Exploring minibinder mutations against an acyl-CoA thioester hydrolase

The target is an acyl-CoA thioester hydrolase from Bacteroidota.

Target sequence: MDFSEYKLSLELRIDWSDLDMYQHVNNLTFIRFLQSGRVNFWEATGLGVLYEKTNRGPMLVSTHCDFKKSLQYPGKAIVKTKLAYLKNSSFGLDHLILNENNEICAEGRDVAVCYDFNTENTYAIPEDLREIMSRY

Starting binder: HARAVERREILGFDVEIVADEVESDDPDARAFDVRISLTEIADPSKRGVMRARLHRFGNGWIELLRMHQEGTYFEAFLAALERAEAILAGMS

Predicted structure:
């Protein structure tokens, strides 16, 4: 399967502590891996840095995940992320969690907004930020 | 047609966990729809909901098949999901 549309990639180690009593990677680890993928997007685009300086940043509205295949220990998970769409103040992210054989173990979809915590409202994505986000 | 409802405080949230058994596509597993509702105790206008489909196998293994979450992403959701899995493991 071709994953070239996913411009962001994050390799995460699976630790023994991620296993449950049945020797499977537990569900919470998958959810934390998806969180890592979205934070990787925040960092790559500067959305996280903007928050620290301006009190404006991304806010997750919803996330959806389909879990398809177990992850194995020892090993790594590969989180792929792409921009799915870009609206006036909201955007979508698509994520894949792959095993080392590049098999899809989970598919995630986020809806997020650019949010101003001072005004408690969304804000229109500035054009320079839209240009950066659109690269992914 | 089993059903469980649990209410508890987790990390500053009032949490309601509702698990309903549903028809399973897998003959080796019982299937459950789980709804987790969070309301922040200090600010009840801050709410969230998660819906998930889980399977419980005869050996006690619980597999998360899909989930959908609305609201801010809190450690409280993760703790509540862990609690929901414990509830499923204990259902007869």
């Amino acid at each position: 399967m071709d994953f070239s549309e996913y411009k962001l990639s994050l390799e995460l180690r699976i630790d023994w502590s991620d296993l449950d009593m049945y020797q499977h990677v537990n569900n919470l680890t998958f959810i934390r891996f998806l969180q890592s993928g979205r934070v990787n997007f925040w960092e790559a685009t500067g959305l996280g840095v903007l928050y620290e300086k301006t009190n404006r940043g991304p806010m997750l509205v919803s996330t959806h995940c389909d879990f398809k295949k177990s992850l194995q220990y020892p090993g790594k998970a590969i989180v792929k992320t792409k921009l799915a769409y870009l609206k006036n103040s909201s955007f979508g992210l698509d994520h894949l969690i792959l095993n080392e054989n590049n098999e899809i173990c989970a598919e995630g979809r986020d809806v997020a907004v650019c949010y101003d915590f001072n005004t408690e409202n969304t804000y229109a994505i500035p054009e320079d930020l839209r240009e950066i986000m659109s690269r992914y | 047609h089993a059903r469980a409802v649990e209410r508890r405080e987790i990390l500053g949230f009032d949490v309601e966990i509702v698990a309903d058994e549903v028809e399973s596509d897998d003959p080796d597993a019982r299937a459950f729809d789980v709804r987790i509702s969070l309301t922040e105790i200090a600010d009840p206008s801050k709410r969230g909901v998660m819906r998930a489909r889980l399977h419980r196998f005869g050996n006690g293994w619980i597999e998360l098949l899909r989930m959908h979450q609305e609201g801010t992403y809190f450690e409280a959701f993760l703790a509540a999901l862990e609690r929901a899995e414990a509830i499923l493991a204990g259902m007869s």

All structures and outcomes below are computational predictions, untested by experiment.

What does L81→V do to the starting design, where this binder helix leucine rests against target L28?

Prediction: The mutation is expected to hurt badly, leaving no reliable model of the complex. Valine is shorter and less suited to a helix, so it may fail to reach target L28 or may unsettle the binder's fold.

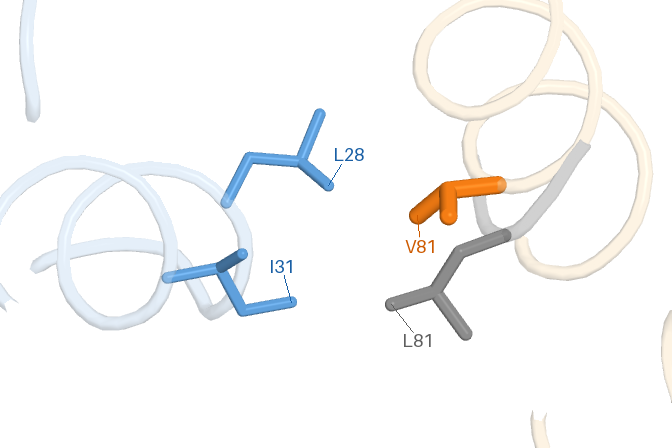
L81→V overlaid on the earlier pose near target L28 and I31, with the old side chain gray, the new one orange and target residues blue. Here and below, any dashes link polar atoms that lie close in one sampled model; the text counts only contacts that most of the models share.

How do R66→K and Q69→R fare in the binder's interface strand? R66 only grazes target C65, D66 and F67, while Q69 lies against target T63 and shares a backbone hydrogen bond with it.

Prediction: Together they are predicted to destabilize the complex severely, and the binder's placement becomes uncertain. A long, charged arginine may fit poorly beside target T63, though the lysine could also contribute.

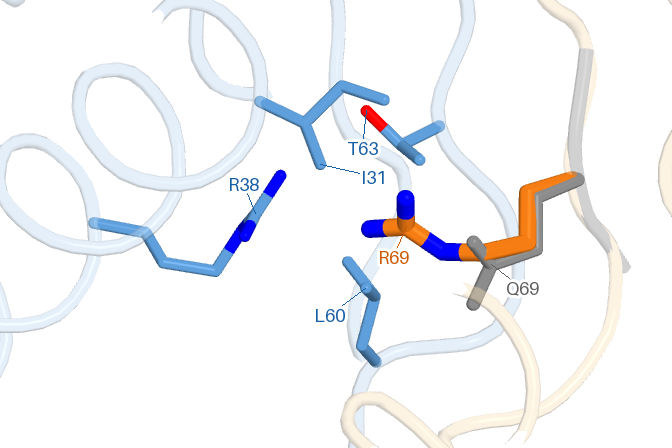
Q69→R overlaid on the earlier pose, with target I31, R38, L60 and T63.

What about L64→F with M67→H? Binder L64 touches target N27 and F67, and its backbone hydrogen-bonds to N27. Binder M67 nestles against target T63, C65 and F67, with backbone hydrogen bonds to H64 and C65.

Prediction: This candidate is predicted to diminish binding sharply, and no dependable pose emerges. Both flexible, nonpolar side chains become rigid rings, one of them polar, which may suit the surface around target F67 poorly.

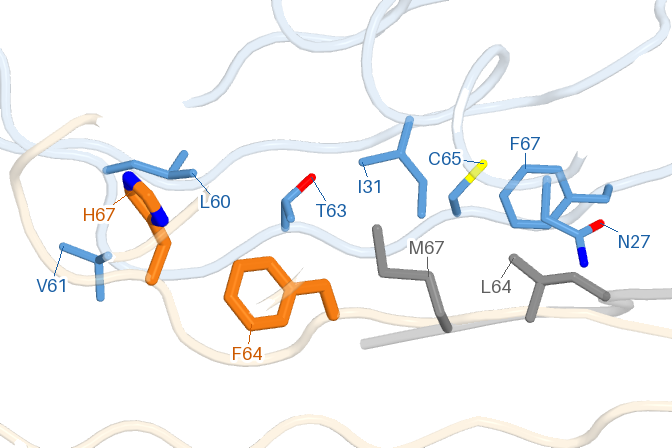
L64→F and M67→H on the earlier pose, near target N27, I31, T63, C65 and F67.

What happens with L65→I and G71→L? Binder L65 pairs backbone to backbone with target F67, and binder G71, in the loop after the strand, does the same with target V61.

Prediction: The pair is expected to hurt greatly, with no convincing arrangement of the two proteins. Leucine may resist a loop shape that glycine allows, but its effect cannot be separated from the isoleucine's.

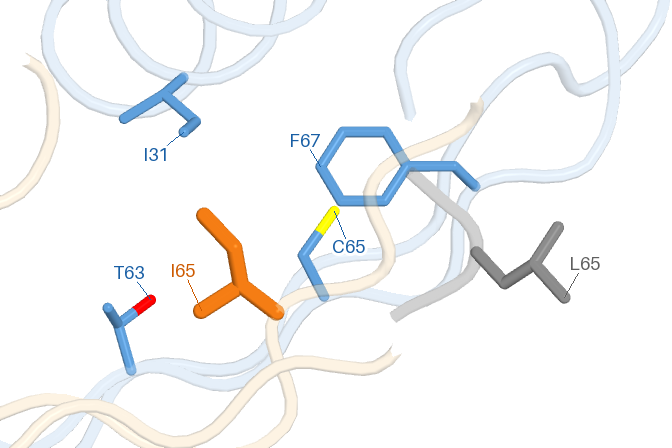
L65→I superimposed on the earlier pose, beside target I31, T63, C65 and F67.

How does the binder respond to L65→W and M67→D? Its L65 makes a backbone hydrogen bond with target F67, and its M67 covers target T63, C65 and F67.

Prediction: A large destabilization is predicted, and the binder cannot be placed reliably. Burying aspartate's charge on a mostly nonpolar patch is a plausible cost, and tryptophan's bulk may add to it.

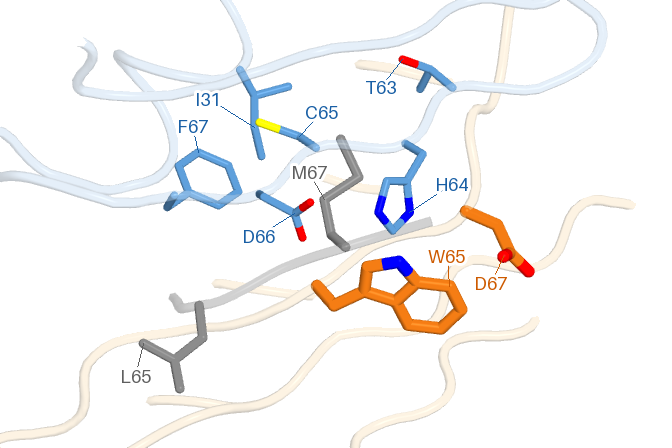
L65→W and M67→D on the earlier pose, with target I31 and T63 through F67.

What if two binder glutamates are shortened, through E70→D and E85→D? E70 in the strand brushes target V61 and S62, while E85 in the helix hydrogen-bonds to target N27.

Prediction: Binding is predicted to diminish steeply, with no trustworthy pose. Aspartate keeps the charge, so its shorter reach or weaker preference for strands and helices may be responsible, at either site.

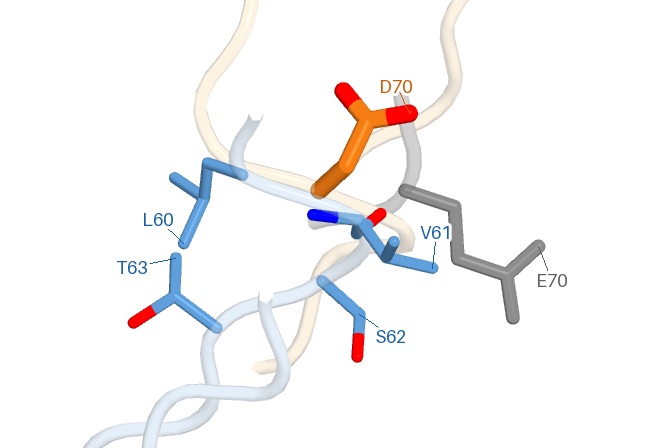
E70→D overlaid on the earlier pose, next to target L60 through T63.

What comes of adding positive charge with L65→K and E70→R? Binder L65 pairs with the backbone of target F67, and binder E70 lightly touches target V61 and S62.

Prediction: These mutations are expected to hurt severely. The binder adopts a different pose, in which neither new residue keeps a consistent contact with the target. The altered charge may disfavor the original strand pairing.

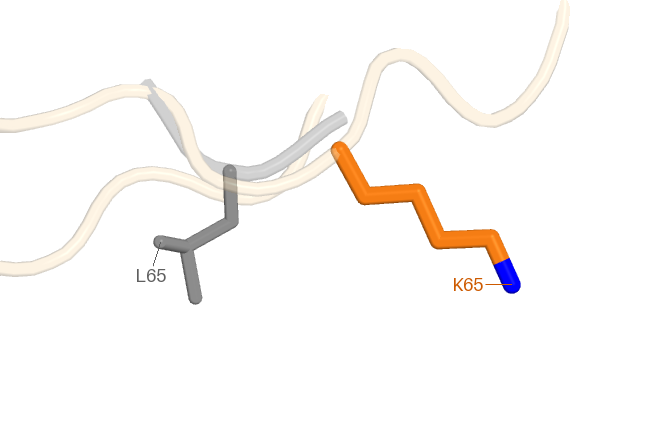
L65→K with the old binder laid onto the new pose, and no target residue near enough to draw.

And E70→Q alone, at the binder position that skims target V61 and S62?

Prediction: It is predicted to destabilize the complex greatly, leaving the pose unresolved. The glutamate's faint contacts do not explain so large an effect, which may reflect a fragile starting complex more than a need for this side chain.

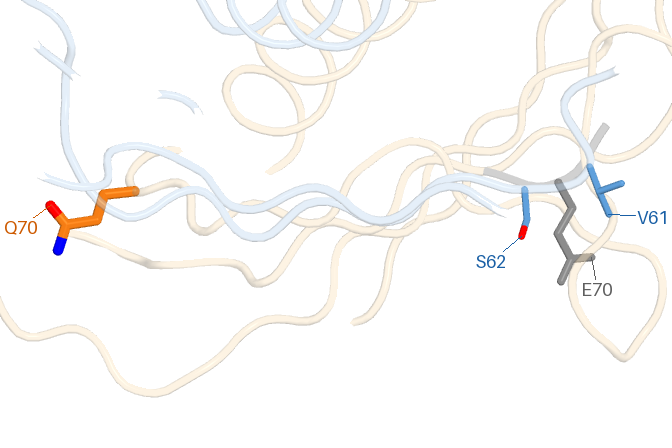
E70→Q superimposed on the earlier pose, beside target V61 and S62.

What is the effect of L64→K with Q69→Y? Binder L64 sits against target N27 and F67, and binder Q69 against target T63, each also making a backbone hydrogen bond.

Prediction: Modelled binding is much diminished, and no pose is convincing. Lysine may bring an unwelcome charge beside target F67, or tyrosine may crowd target T63.

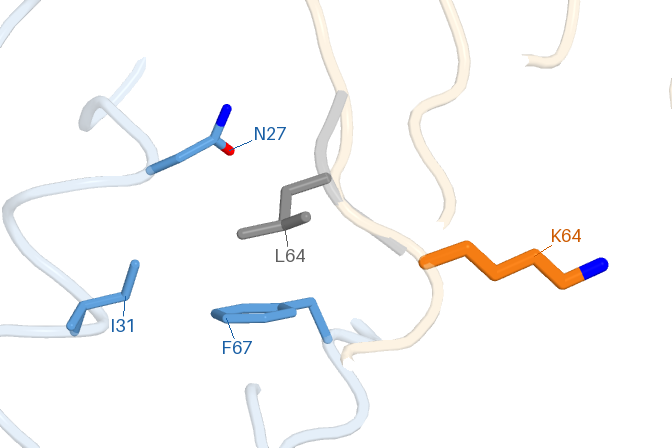
L64→K on the earlier pose, among target N27, I31 and F67.

How do I62→D and E70→Y fare? Binder I62 makes only glancing contact with target N27, as binder E70 does with target V61 and S62.

Prediction: The combination is expected to hurt badly, and the binder has no dependable placement. Aspartate's poor fit to strands may matter, but the contacts offer little explanation. The starting binder remains the best design so far.

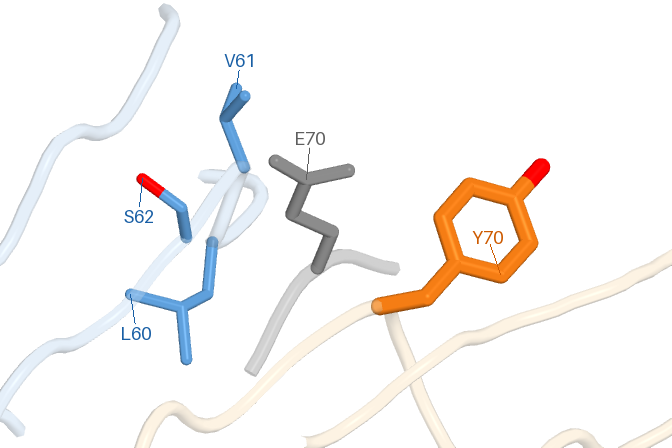
E70→Y overlaid on the earlier pose, near target L60, V61 and S62.

What about E63→R with E85→F? Both binder glutamates lie near target N27, with E63 just brushing it from the strand and E85 hydrogen-bonding to it from the helix.

Prediction: This candidate is predicted to boost binding greatly and becomes the best design so far, so both mutations carry forward. Binder R63 hydrogen-bonds to the backbone of target K68, binder F85 lies against target N27 and L28, and the backbone of binder I62 gains a hydrogen bond to target N27. Arginine's long reach may secure this end of the strand, although this comparison alone cannot divide the credit.

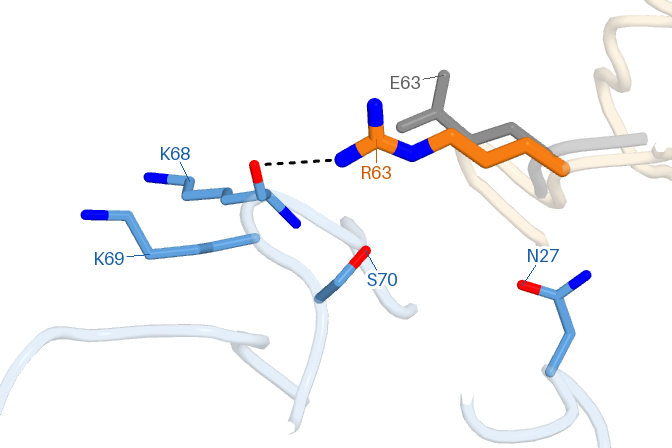
E63→R with target N27, K68, K69 and S70.

What do H68→Q and G71→E do to this new design? Binder H68 leans on target H64, and binder G71 pairs with the backbone of target V61.

Prediction: They are predicted to destabilize the complex severely. Both replacements preserve those contacts, but neighboring binder T72 loses its packing against target M59. Replacing glycine may strain the loop, which would also fit the candidate containing G71→L, though neither mutation is tried alone.

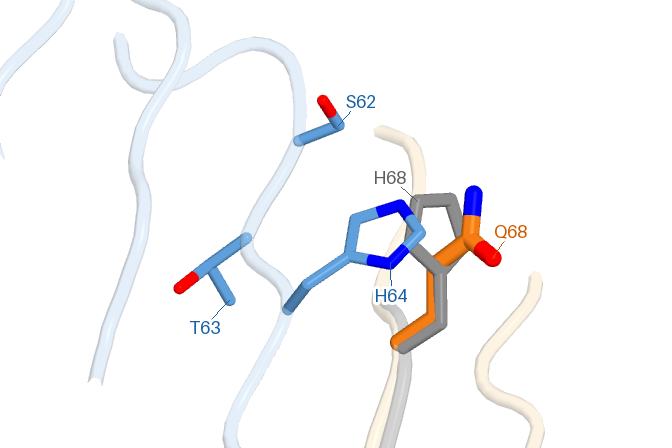
H68→Q beside target S62, T63 and H64.

What happens when two binder aromatics change, through W61→G and F74→Y? W61 hydrogen-bonds to target D20 and rests on target Y22 and H24, while F74 in the helix meets target I31, R32 and Q35.

Prediction: The pair is expected to hurt. Binder G61 scarcely reaches target Y22, and binder Y74 retains only target Q35. The hydrogen bonds from binder I62 and R63 disappear, as does the contact of binder L78 with target R32. Losing the large indole ring probably loosens the strand, and tyrosine's hydroxyl may shift the helix.

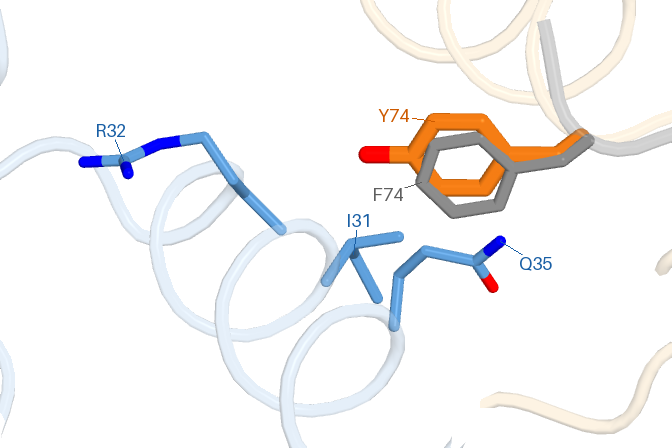
F74→Y with target I31, R32 and Q35.

How does I62→Q with R66→Y compare? Binder I62 hydrogen-bonds through its backbone to target N27, and binder R66 grazes target C65, D66 and F67.

Prediction: Binding is predicted to stay about the same, and neither mutation is kept. Binder Q62 retains the backbone bond, which needs no particular side chain. Target H64 gains packing from binder Y66 and a hydrogen bond from binder H68, while binder W61 loses its bond to target D20. These changes may roughly cancel.

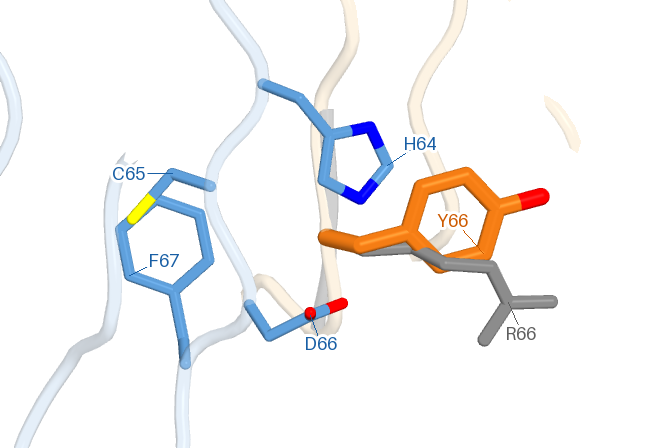
R66→Y alongside target H64, C65, D66 and F67.

What about G58→P and T72→D, in the binder loops flanking the strand? G58 has no lasting contact with the target, while T72 touches target M59 and L60.

Prediction: The two are predicted to stabilize the complex, and both join the best design so far. Binder D72 keeps threonine's contacts and adds a hydrogen bond to the backbone of target L60. Binder H68 gains one to the backbone of target T63, although binder M67 slips off target F67. Aspartate may anchor its loop, while binder P58, still without a steady contact, may stiffen the other. Either could account for the gain.

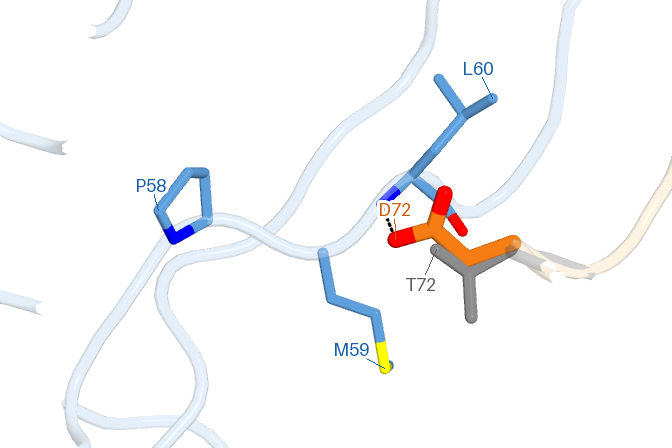
T72→D next to target P58, M59 and L60.

What does F85→E do, returning glutamate to the binder helix where phenylalanine lies against target N27 and L28?

Prediction: The reversal is expected to help and is carried forward. Binder E85 both touches and hydrogen-bonds to target N27, and binder M67 regains contact with target F67. A polar partner seems to suit the asparagine's amide better than an aromatic ring does. This also suggests that E63→R drives the gain it earlier shares with E85→F.

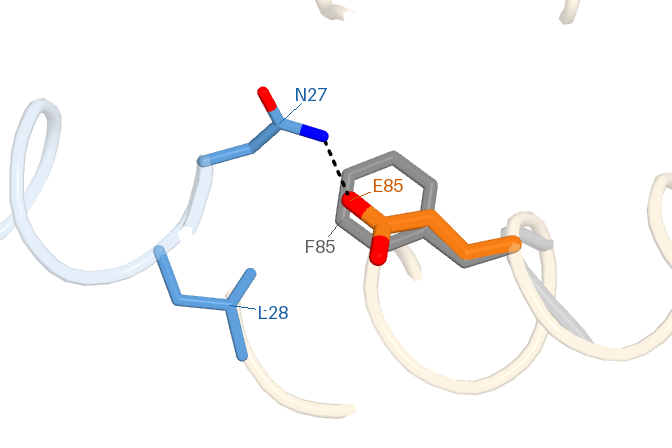
F85→E beside target N27 and L28.

What follows from R66→Y with E70→I? Binder R66 makes only light contact with target C65, D66 and F67, and binder E70 with target V61 and S62.

Prediction: Little change is expected, and the best design so far stands. Binder Y66 settles against target D66, while binder I70 remains at the fringe. Binder H68 trades its hydrogen bond to target T63 for packing on target H64. Glutamate at binder position 70 thus appears dispensable here, perhaps because the rest of the interface is now better anchored.

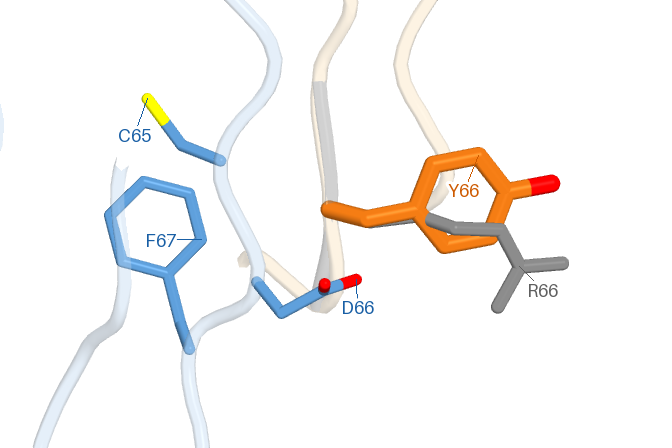
R66→Y with target C65, D66 and F67.

Which design comes out best overall? It carries G58→P, E63→R and T72→D, which together are predicted to boost binding greatly over the start, with a confidently modelled interface.

Final binder: HARAVERREILGFDVEIVADEVESDDPDARAFDVRISLTEIADPSKRGVMRARLHRFPNGWIRLLRMHQEGDYFEAFLAALERAEAILAGMS

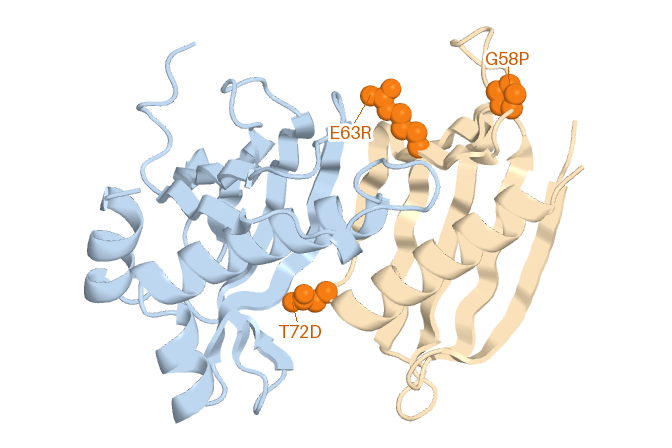
The whole final complex, with the target pale blue, the binder pale orange and side chains that differ from the start as orange spheres.

What does this target want from a binder? The predictions favor a strand and adjoining loop that pair backbone to backbone with the target, joining binder positions 65, 67, 69 and 71 to target F67, C65, T63 and V61, respectively. Along that stretch they favor a large aromatic at binder 61 for target Y22 and H24, arginine at 63 to reach the backbone of target K68, and flexible nonpolar side chains at 64 and 67 for target I31 and F67. In the binder's loops they favor glycine at 71, and aspartate at 72 together with proline at 58.

On the binder helix, the favored pattern has nonpolar F74, L78 and L81 covering the target helix around L28, I31 and R32. Binder E75 forms a salt bridge with target R32, and binder E85 hydrogen-bonds to target N27.

The predictions argue against shortening binder L81 to valine. Less directly, because these mutations come in pairs, they disfavor stripping away the binder's W61 ring, placing charges or rings at 64, 65, 67 or 69, and replacing G71. Binder positions 62, 66 and 70 tolerate some substitutions in the improved designs, but with no predicted gain.